The target is a deaminase from Thermomonosporaceae, and the sequence shown may be one domain of it.

Target sequence: MEDAADGRTPPPEGNVVTADLKAGGVRGSFDVVAGEAARPAAPRFTVPERDAGHAEYLVLEAAAERIANRRAKGLLRMFSEYYPCASCRAVMQQFLRAYPRMSIELGYGRGEPEAFAPDPVNPRIELTPVEP

Starting nanobody, the first template: QVQLQESGGGLVQAGGSLRLSCAASGSTSGINLMGWYRQAPGKEREFVAAITKGGNTAYADSVKGRFTISRDNAKNTVYLQMNSLKPEDTAVYYCAVRQISEGFSSYWGQGTQVTVSS

Structure prediction before any mutation:
């Protein structure tokens, strides 16, 4: 069931996510606009089909593709124009289960967390509103 | 610290064009997203367009096909070409910059007025 009104007010088409990856010696940069990047043929994470075009999810798949060593230690630092939806935040949990030494920091420019269904606490995920 | 200088606003008749510019200066390394927002009187500030360091672009539905965002990475400058302007486009247009370094920073310009007369 989809929430009727949530902190993930549907982003306008073309939500933008950028990210920098440090995972052991691996470095990467990612820029994804919703609906413009291809979902990988063998996705690593589970997401509802209606959300498979979300830029946050696609960045998480792209980052995982760059990390061969599941024990790599590091940080995926992301910016999303809008607060990520519940399914994309669940993919962040899946990512951290697959890469137990990684952390995620995500800054968001617009939108608000759902007051209605807060995420389980994960000390390796930090979501921060970005203001001047 | 990033300073933003916007220019290019003004008064134009409906159907006309304007080009906005925004130059970023100061500590500009790590700027990963540059974009434009606008605010009409009595309304909330709304997203207009953004462009990533890699050149990927996103637009609000209300401006798709009429506005084009571009950037010159050597000059740290973002542009908004606004064609086929409508009175509904009347607003103060703000440049915004997102920077990732040791944390997240966001910087806003002072705004430039765009007025579209019918």
């Amino acid at each position: 069931m989809e929430d009727a009104a949530d902190g993930r007010t549907p982003p306008p088409e073309g939500n933008v996510v950028t990210a920098d990856l440090k995972a052991g010696g691996v470095r990467g940069s990612f820029d994804v606009v919703a609906g413009e990047a291809a979902r990988p043929a063998a996705p690593r994470f589970t997401v509802p089909e209606r959300d498979a075009g979300h830029a946050e999810y696609l960045v998480l798949e792209a980052a995982a593709e760059r990390i061969a060593n599941r024990r790599a230690k590091g940080l995926l630092r992301m910016f999303s124009e809008y607060y990520p939806c519940a399914s994309c935040r669940a993919v962040m949990q899946q990512f951290l289960r697959a890469y137990p030494r990684m952390s995620i920091e995500l800054g968001y420019g617009r939108g608000e967390p759902e007051a209605f269904a807060p995420d389980p606490v994960n000390p390796r995920i930090e979501l921060t509103p970005v203001e001047p | 610290q990033v300073q933003l200088q916007e220019s290019g606003g003004g008064l134009v008749q409906a159907g006309g064009s304007l080009r906005l510019s925004c130059a970023a200066s100061g500590s500009t390394s790590g700027i990963n997203l540059m974009g434009w927002y606008r605010q009409a009187p009595g309304k909330e500030r709304e997203f207009v367009a953004a462009i990533t360091k890699g050149g990927n672009t996103a637009y609000a539905d209300s401006v798709k096909g009429r506005f084009t965002i571009s950037r010159d990475n050597a000059k740290n400058t973002v542009y908004l070409q606004m064609n086929s302007l409508k009175p509904e486009d009347t607003a103060v247009y703000y440049c915004a910059v997102r920077q990732i370094s040791e944390g997240f920073s966001s910087y806003w310009g002072q705004g430039t007025q765009v007025t579209v007369s019918s």

No measured affinities support the outcomes below; both they and the structures are computed predictions.

## Mutant 1: CDR2

T57->S/A58->S left predicted affinity about unchanged, so the template stayed as it was. Both residues sit in CDR2 of the nanobody (numbering is sequential along each chain). T57 lay only at the fringe of the target's V33 and E36, and S57 did the same. A58 packed against the target's G14; S58 kept that contact and added a side-chain hydrogen bond to the G14 backbone. Elsewhere, the nanobody's R45 lost its backbone hydrogen bond to the target's R110. The gain and the loss may have offset each other.

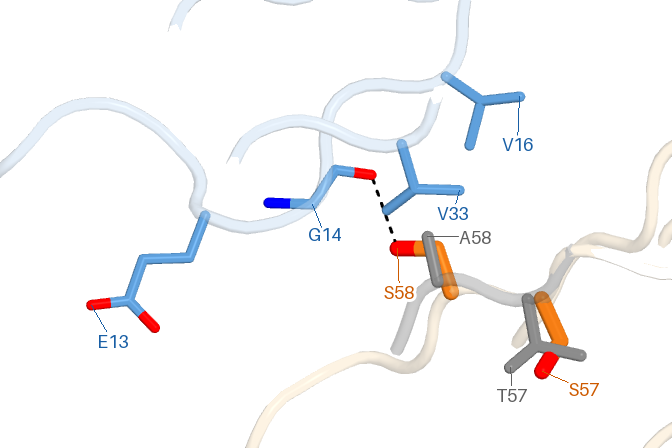
T57->S/A58->S near the target's E13, G14, V16 and V33, with old side chains gray, new ones orange and target residues blue. Only one of the repeated predictions is pictured each time, with dashes for its possible hydrogen bonds; the discussion ignores those that don't recur across predictions.

## Mutant 2: CDR1

N32->F/L33->I was less likely to bind, by the model, and was dropped. In the template, N32 packed against the target's T18, while L33 packed against V16 and F79, both on target strands. The mutant's predicted pose was too uncertain to say what F32 or I33 touched. Isoleucine is as greasy as leucine but branched differently, so shape may matter at 33, though the two mutations were not separated.

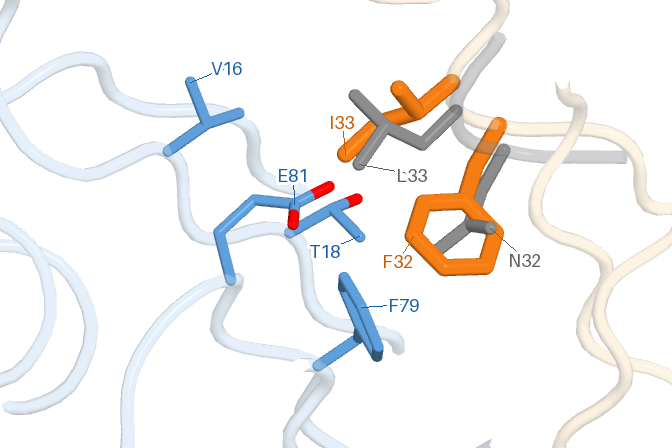
N32->F/L33->I with the target's V16, T18, F79 and E81.

## Mutant 3: CDR1 and CDR2

With N32->S/N56->Y, predicted affinity was far lower, and the template was kept. N32 again gave up its contact with the target's T18. N56, in CDR2, had used its side chain to hydrogen-bond to the backbone of the target's D31. No reliable placement came out for the mutant, so its new contacts are unknown. Tyrosine is much bulkier than asparagine and may have fitted poorly beside D31, but S32 could equally be to blame.

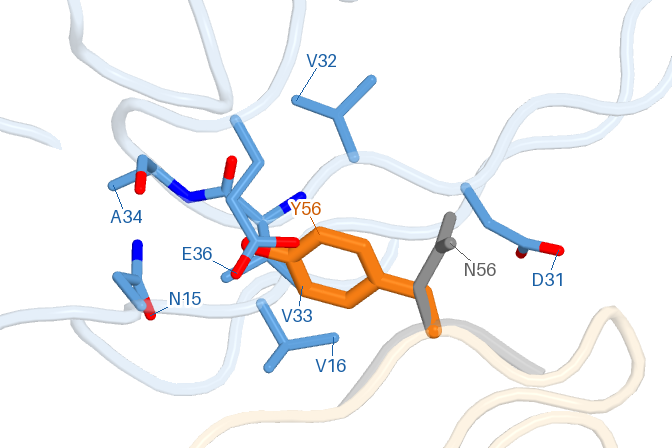
N56->Y laid onto the earlier design's pose, near the target's N15, V16, D31, V32, V33, A34 and E36.

## Mutant 4: CDR2 and CDR3

N56->R/R98->Y was more likely to bind, by the model, and became the new template. R56 kept the side-chain hydrogen bond to the D31 backbone and also packed against the target's D31 and V33. In CDR3, R98 had packed against the target's F79 and formed a salt bridge with E81; Y98 gave up the salt bridge but packed against F79 and V130. Nearby, I100 gained contacts with A19, D20 and the R77 backbone, while E102 lost its backbone hydrogen bond to R77. A positive charge near acidic D31 and an aromatic ring against F79 are both plausible reasons, but the pair was tested only together.

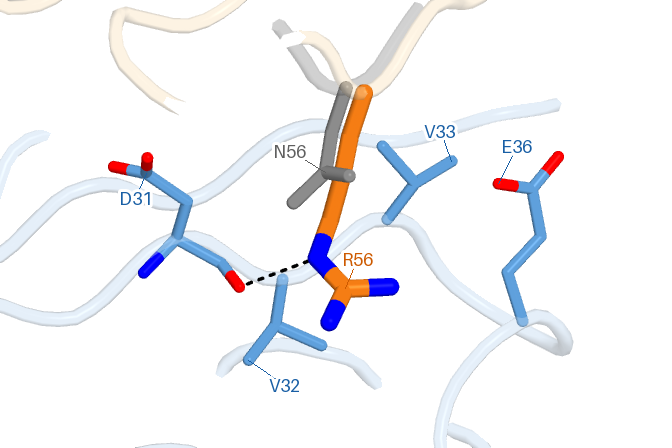
N56->R beside the target's D31, V32, V33 and E36.

## Mutant 5: CDR1 and CDR2

N32->L/T52->F came out with far lower predicted affinity, so the template did not change. N32 had packed against the target's T18, and T52, in CDR2, had both touched and hydrogen-bonded to D31. The model could not settle on a pose for the mutant. Both mutations swapped a polar side chain for a greasy one, which probably suits polar T18 and charged D31 less well. Phenylalanine, serine and now leucine had all accompanied a drop at 32, each time with a partner mutation.

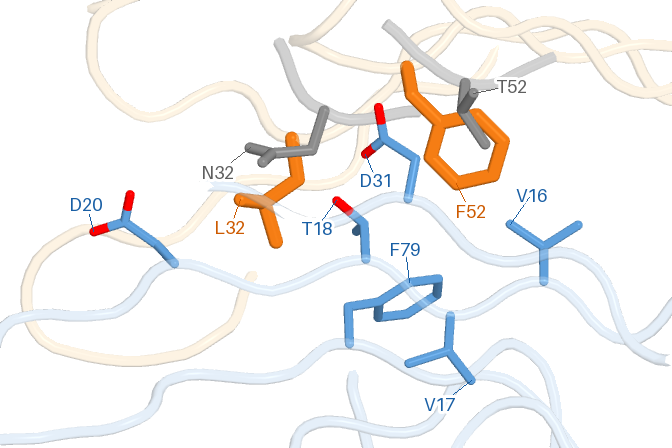
N32->L/T52->F with the target's V16, V17, T18, D20, D31 and F79.

## Mutant 6: CDR3

S101->G/F104->L had lower predicted affinity and was not carried forward. G101 kept the backbone hydrogen bond to the target's R77 that S101 had made. F104 had packed against seven target residues: R77, M78, F79, E105, L106, G107 and V130. L104 reached only R77 and L106. Y98 also lost V130, although S106 picked up contacts there. The smaller, non-aromatic side chain probably filled this site less well.

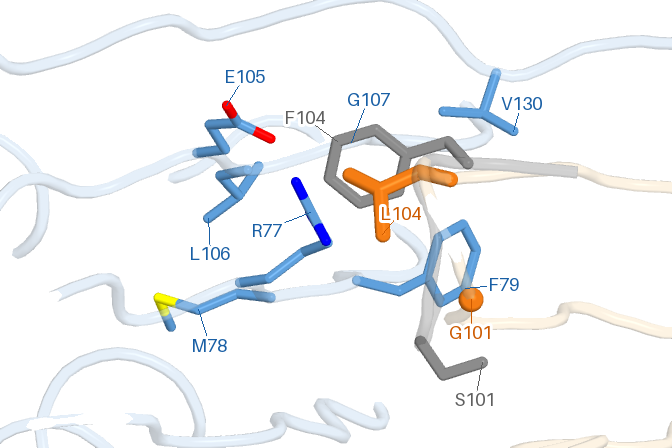
F104->L/S101->G among the target's R77, M78, F79, E105, L106, G107 and V130.

## Mutant 7: CDR2 and CDR3

G54->L/S106->T was less likely to bind, by the model, and the template stood. L54 kept the backbone hydrogen bond to the target's D31 and added side-chain packing there, but neighboring R56 lost its hydrogen bond to the D31 backbone. In CDR3, T106 kept its side-chain hydrogen bond to the E131 backbone and gained contact with P132. K53 even formed a salt bridge with D20. A greasy side chain beside charged D31 may have cost more than these contacts returned.

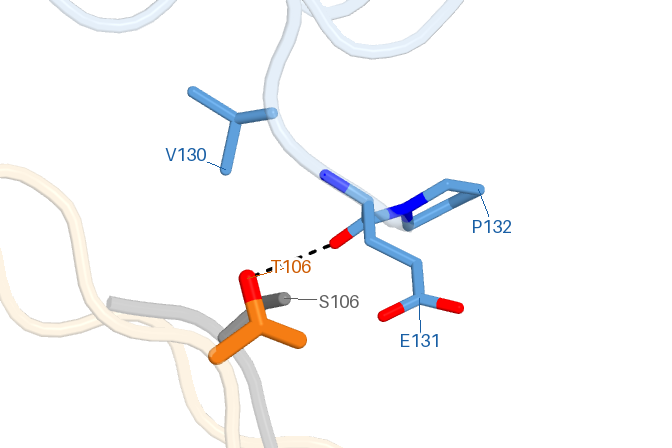
S106->T near the target's V130, E131 and P132.

## Mutant 8: CDR2

K53->R/G54->N gave higher predicted affinity and became the template. R53, like K53 before it, lay only at the edge of the target's D31. N54 kept the backbone hydrogen bond to D31 and added side-chain packing, while R56 no longer packed against D31. Asparagine is polar and uncharged, which probably suits an acidic neighbor better than leucine did. The share owed to R53 is unknown.

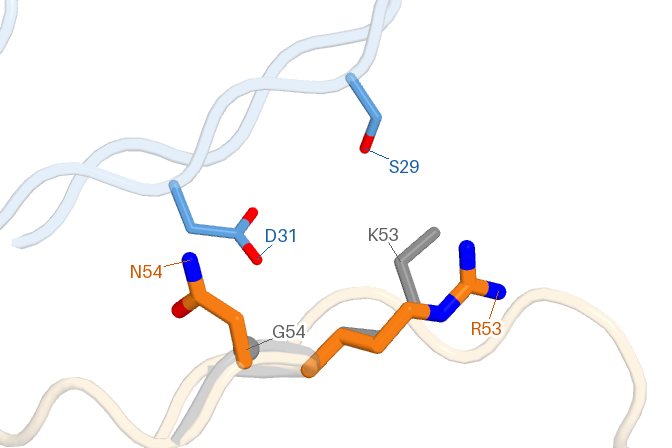
K53->R/G54->N near the target's S29 and D31.

## Mutant 9: CDR2 and CDR3

For R53->K/I100->F, predicted affinity was far lower, and the mutant was set aside. K53 formed a salt bridge with the target's D20, yet this did not rescue it. I100, in CDR3, had packed against T18, A19, D20 and R77 and hydrogen-bonded through its backbone to R77. F100 kept T18 and R77 and gained F79, but lost A19, D20 and the hydrogen bond. L33 also lost V16. The larger ring probably fitted this spot poorly.

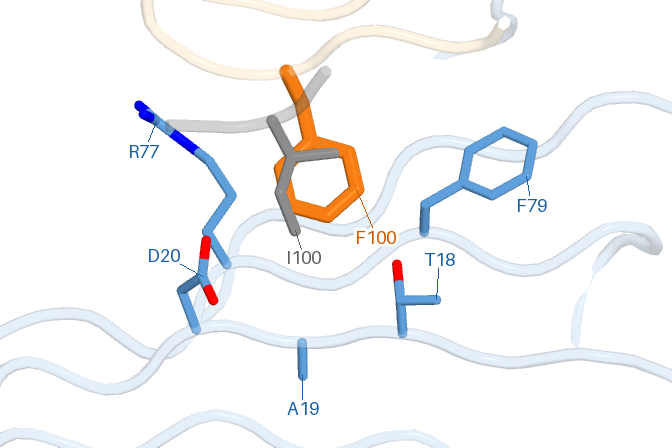
I100->F with the target's T18, A19, D20, R77 and F79.

## Mutant 10: CDR2 and CDR3

A50->Y/I100->W was far less likely to bind, by the model, so the template remained. A50, at the start of CDR2, had only grazed the target's V16, and I100 had its contacts along T18 to D20 and at R77. The mutant had no trustworthy pose. Both replacements are much larger than the originals, and crowding is a reasonable guess at either position.

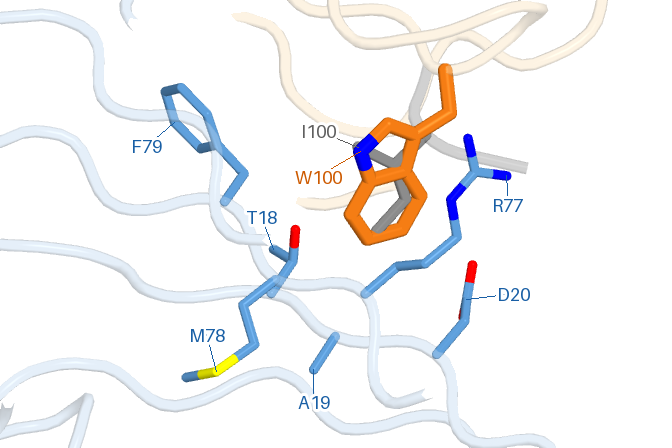
I100->W near the target's T18, A19, D20, R77, M78 and F79.

## Mutant 11: CDR2 and CDR3

T57->L/Y98->G had far lower predicted affinity and was discarded. T57 made only slight contact with the target's V33 and E36. Y98 packed against F79 and V130, and glycine has no side chain to replace that. The pose was again unreliable, so L57's effect cannot be judged, but losing the ring at 98 is a likely part of the drop.

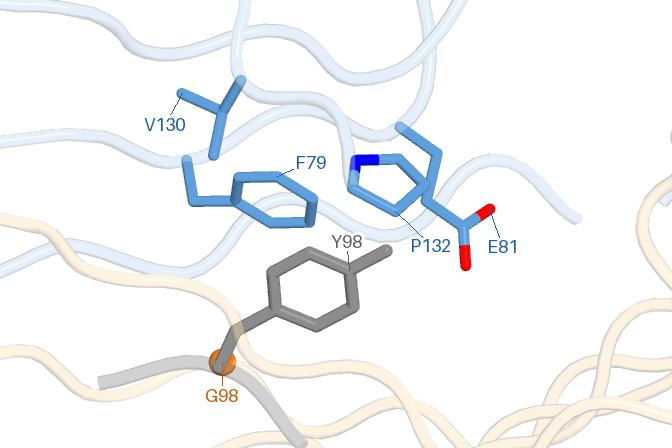
Y98->G near the target's F79, E81, V130 and P132.

## Mutant 12: CDR2 and CDR3

N54->D/F104->P was predicted to bind with far lower affinity, and the template was retained. N54 had hydrogen-bonded to and packed against the target's D31; D54 held no steady contact, as might be expected of two negative charges. P104 kept only G107 of the seven residues F104 had touched. I100 also lost its backbone hydrogen bond to R77. Either mutation could account for the result.

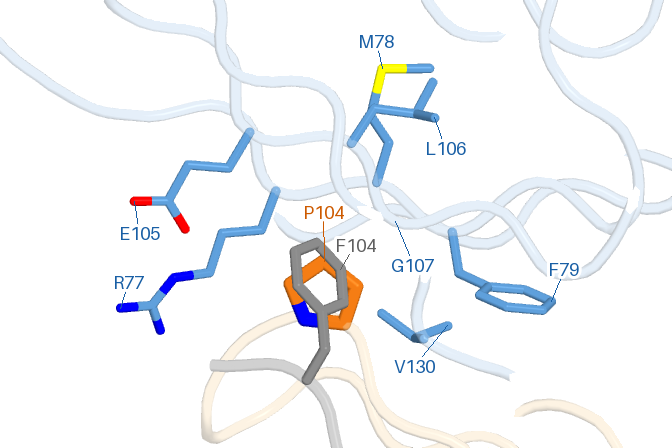
F104->P with the target's R77, M78, F79, E105, L106, G107 and V130.

## Mutant 13: CDR1 and CDR2

L33->V/T52->K was far less likely to bind, by the model, and went no further. L33 had packed against the target's V16 and F79, and T52 against D31. No dependable pose was predicted. Valine is smaller than leucine and may have filled the site less fully. Lysine could in principle have paired with acidic D31, but no benefit appeared.

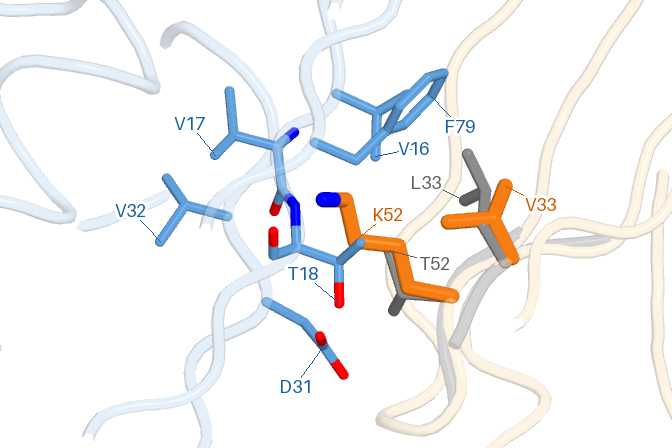
L33->V/T52->K laid onto the earlier design's pose, near the target's V16, V17, T18, D31, V32 and F79.

## Mutant 14: CDR1 and CDR3

G30->S/S105->K raised predicted affinity and became the template. Neither G30 nor S30 held a steady contact with the target. S105 had none either, and K105 only skimmed V130. The one clear gain was elsewhere: N32 now hydrogen-bonded to the target's T18. These contacts do not show which mutation helped, or how.

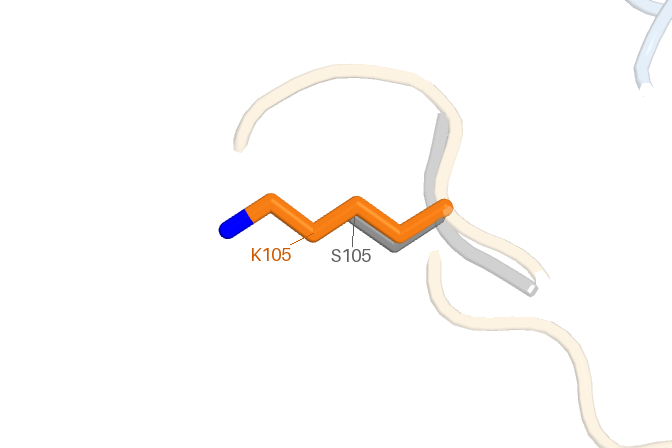
S105->K, with no target residue close enough to be drawn.

## Mutant 15: CDR2 and CDR3

R53->K/G103->S had lower predicted affinity, leaving the template in place. K53 hydrogen-bonded to the target's S29, and T52 and N54 gained hydrogen bonds to D31. S103, like G103, was only marginally in contact with R77. N32 lost its hydrogen bond to T18. On balance the contacts had grown, so they do not explain the drop.

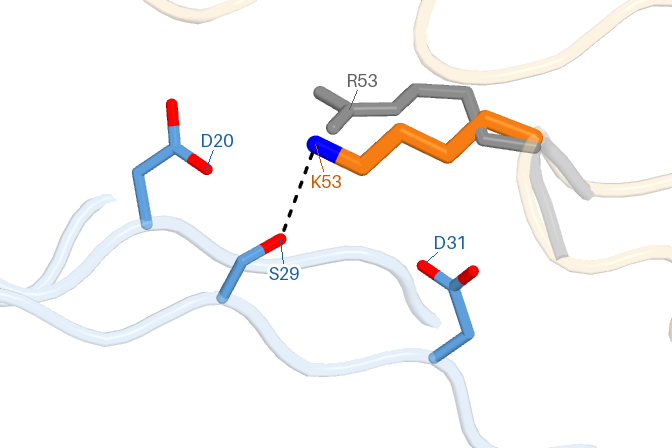
R53->K near the target's D20, S29 and D31.

## Mutant 16: CDR2 and CDR3

Y59->F/G103->R was less likely to bind, by the model, and was not kept. F59 stayed at the margin of the target's E13, as Y59 had, and R103 stayed at the margin of R77. F104 lost its packing against F79. R103 put a positive charge near positive R77, which may have been unfavorable.

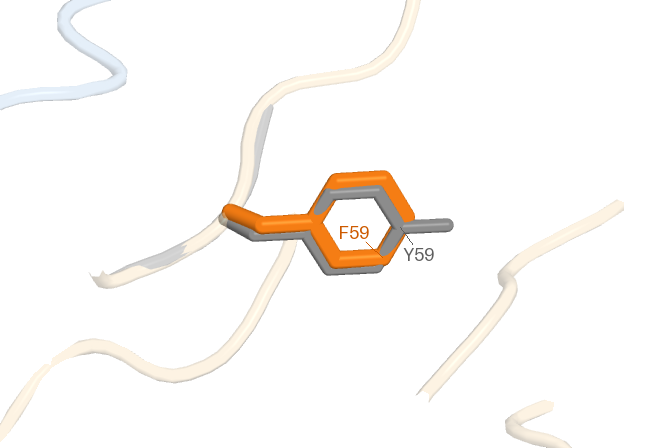
Y59->F, with no target residue close enough to be drawn.

## Mutant 17: CDR1 and CDR2

S30->G/N54->G lowered predicted affinity, and the template held. Position 30 had no steady target contact before or after. N54 had packed against the target's D31; G54 had no side chain to do so, though its backbone hydrogen-bonded to D31, and T52 gained a hydrogen bond there too. The lost side-chain packing is a possible reason.

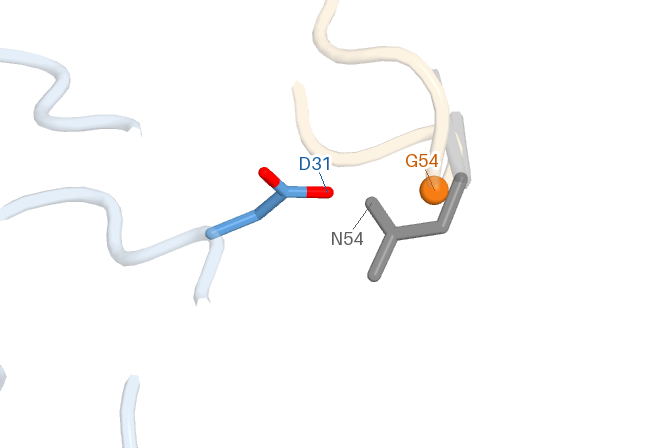
N54->G beside the target's D31.

## Mutant 18: CDR2 and CDR3

A50->P/K105->E made no real difference to predicted affinity, so the template was unchanged. P50 packed against the target's V16, but L33 lost that same residue, F47 lost E81 and A58 lost V33. E105 gave up K105's faint contact with V130. The contacts would have suggested a decline, and they do not explain why none was predicted.

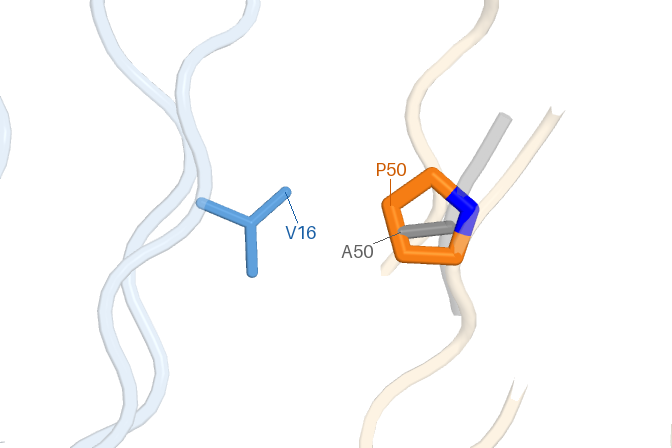
A50->P near the target's V16.

## The overall best

The best design was the template set by mutant 14, carrying G30->S, K53->R, G54->N, N56->R, R98->Y and S105->K. Its predicted affinity was far higher than that of the starting nanobody.

Final sequence: QVQLQESGGGLVQAGGSLRLSCAASGSTSSINLMGWYRQAPGKEREFVAAITRNGRTAYADSVKGRFTISRDNAKNTVYLQMNSLKPEDTAVYYCAVYQISEGFKSYWGQGTQVTVSS

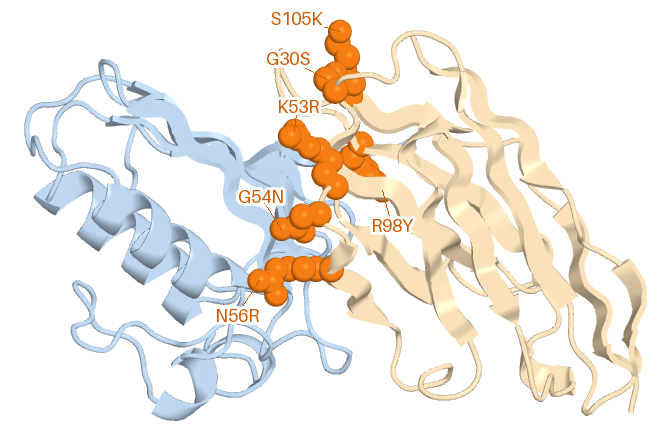
The whole final complex, target pale blue and nanobody pale orange, with side chains changed from the start as orange spheres.

## What this target wants from a binder

The predictions favor a CDR3 that covers the target's strands with well-fitted greasy and aromatic side chains. Position 104 favors phenylalanine, since leucine and proline both reached fewer residues. Position 100 favors isoleucine over larger rings, and 98 favors tyrosine against F79 and V130. In CDR1, leucine at 33 and asparagine at 32 were never bettered, though every test there included a second mutation.

Around acidic D31, the predictions favor polar, uncharged asparagine at 54 over leucine, aspartate or glycine. Arginine at 56 looks favorable and threonine at 52 is best left alone, again with partners clouding the evidence. A positive charge is not a cure-all here, as lysine at 52 showed no benefit.

The changes to avoid are extra bulk at 100, lost side chains at 98 or 104, and a negative charge at 54. Positions 30, 53 and 105 changed in improved mutants, but their own contributions remain unresolved.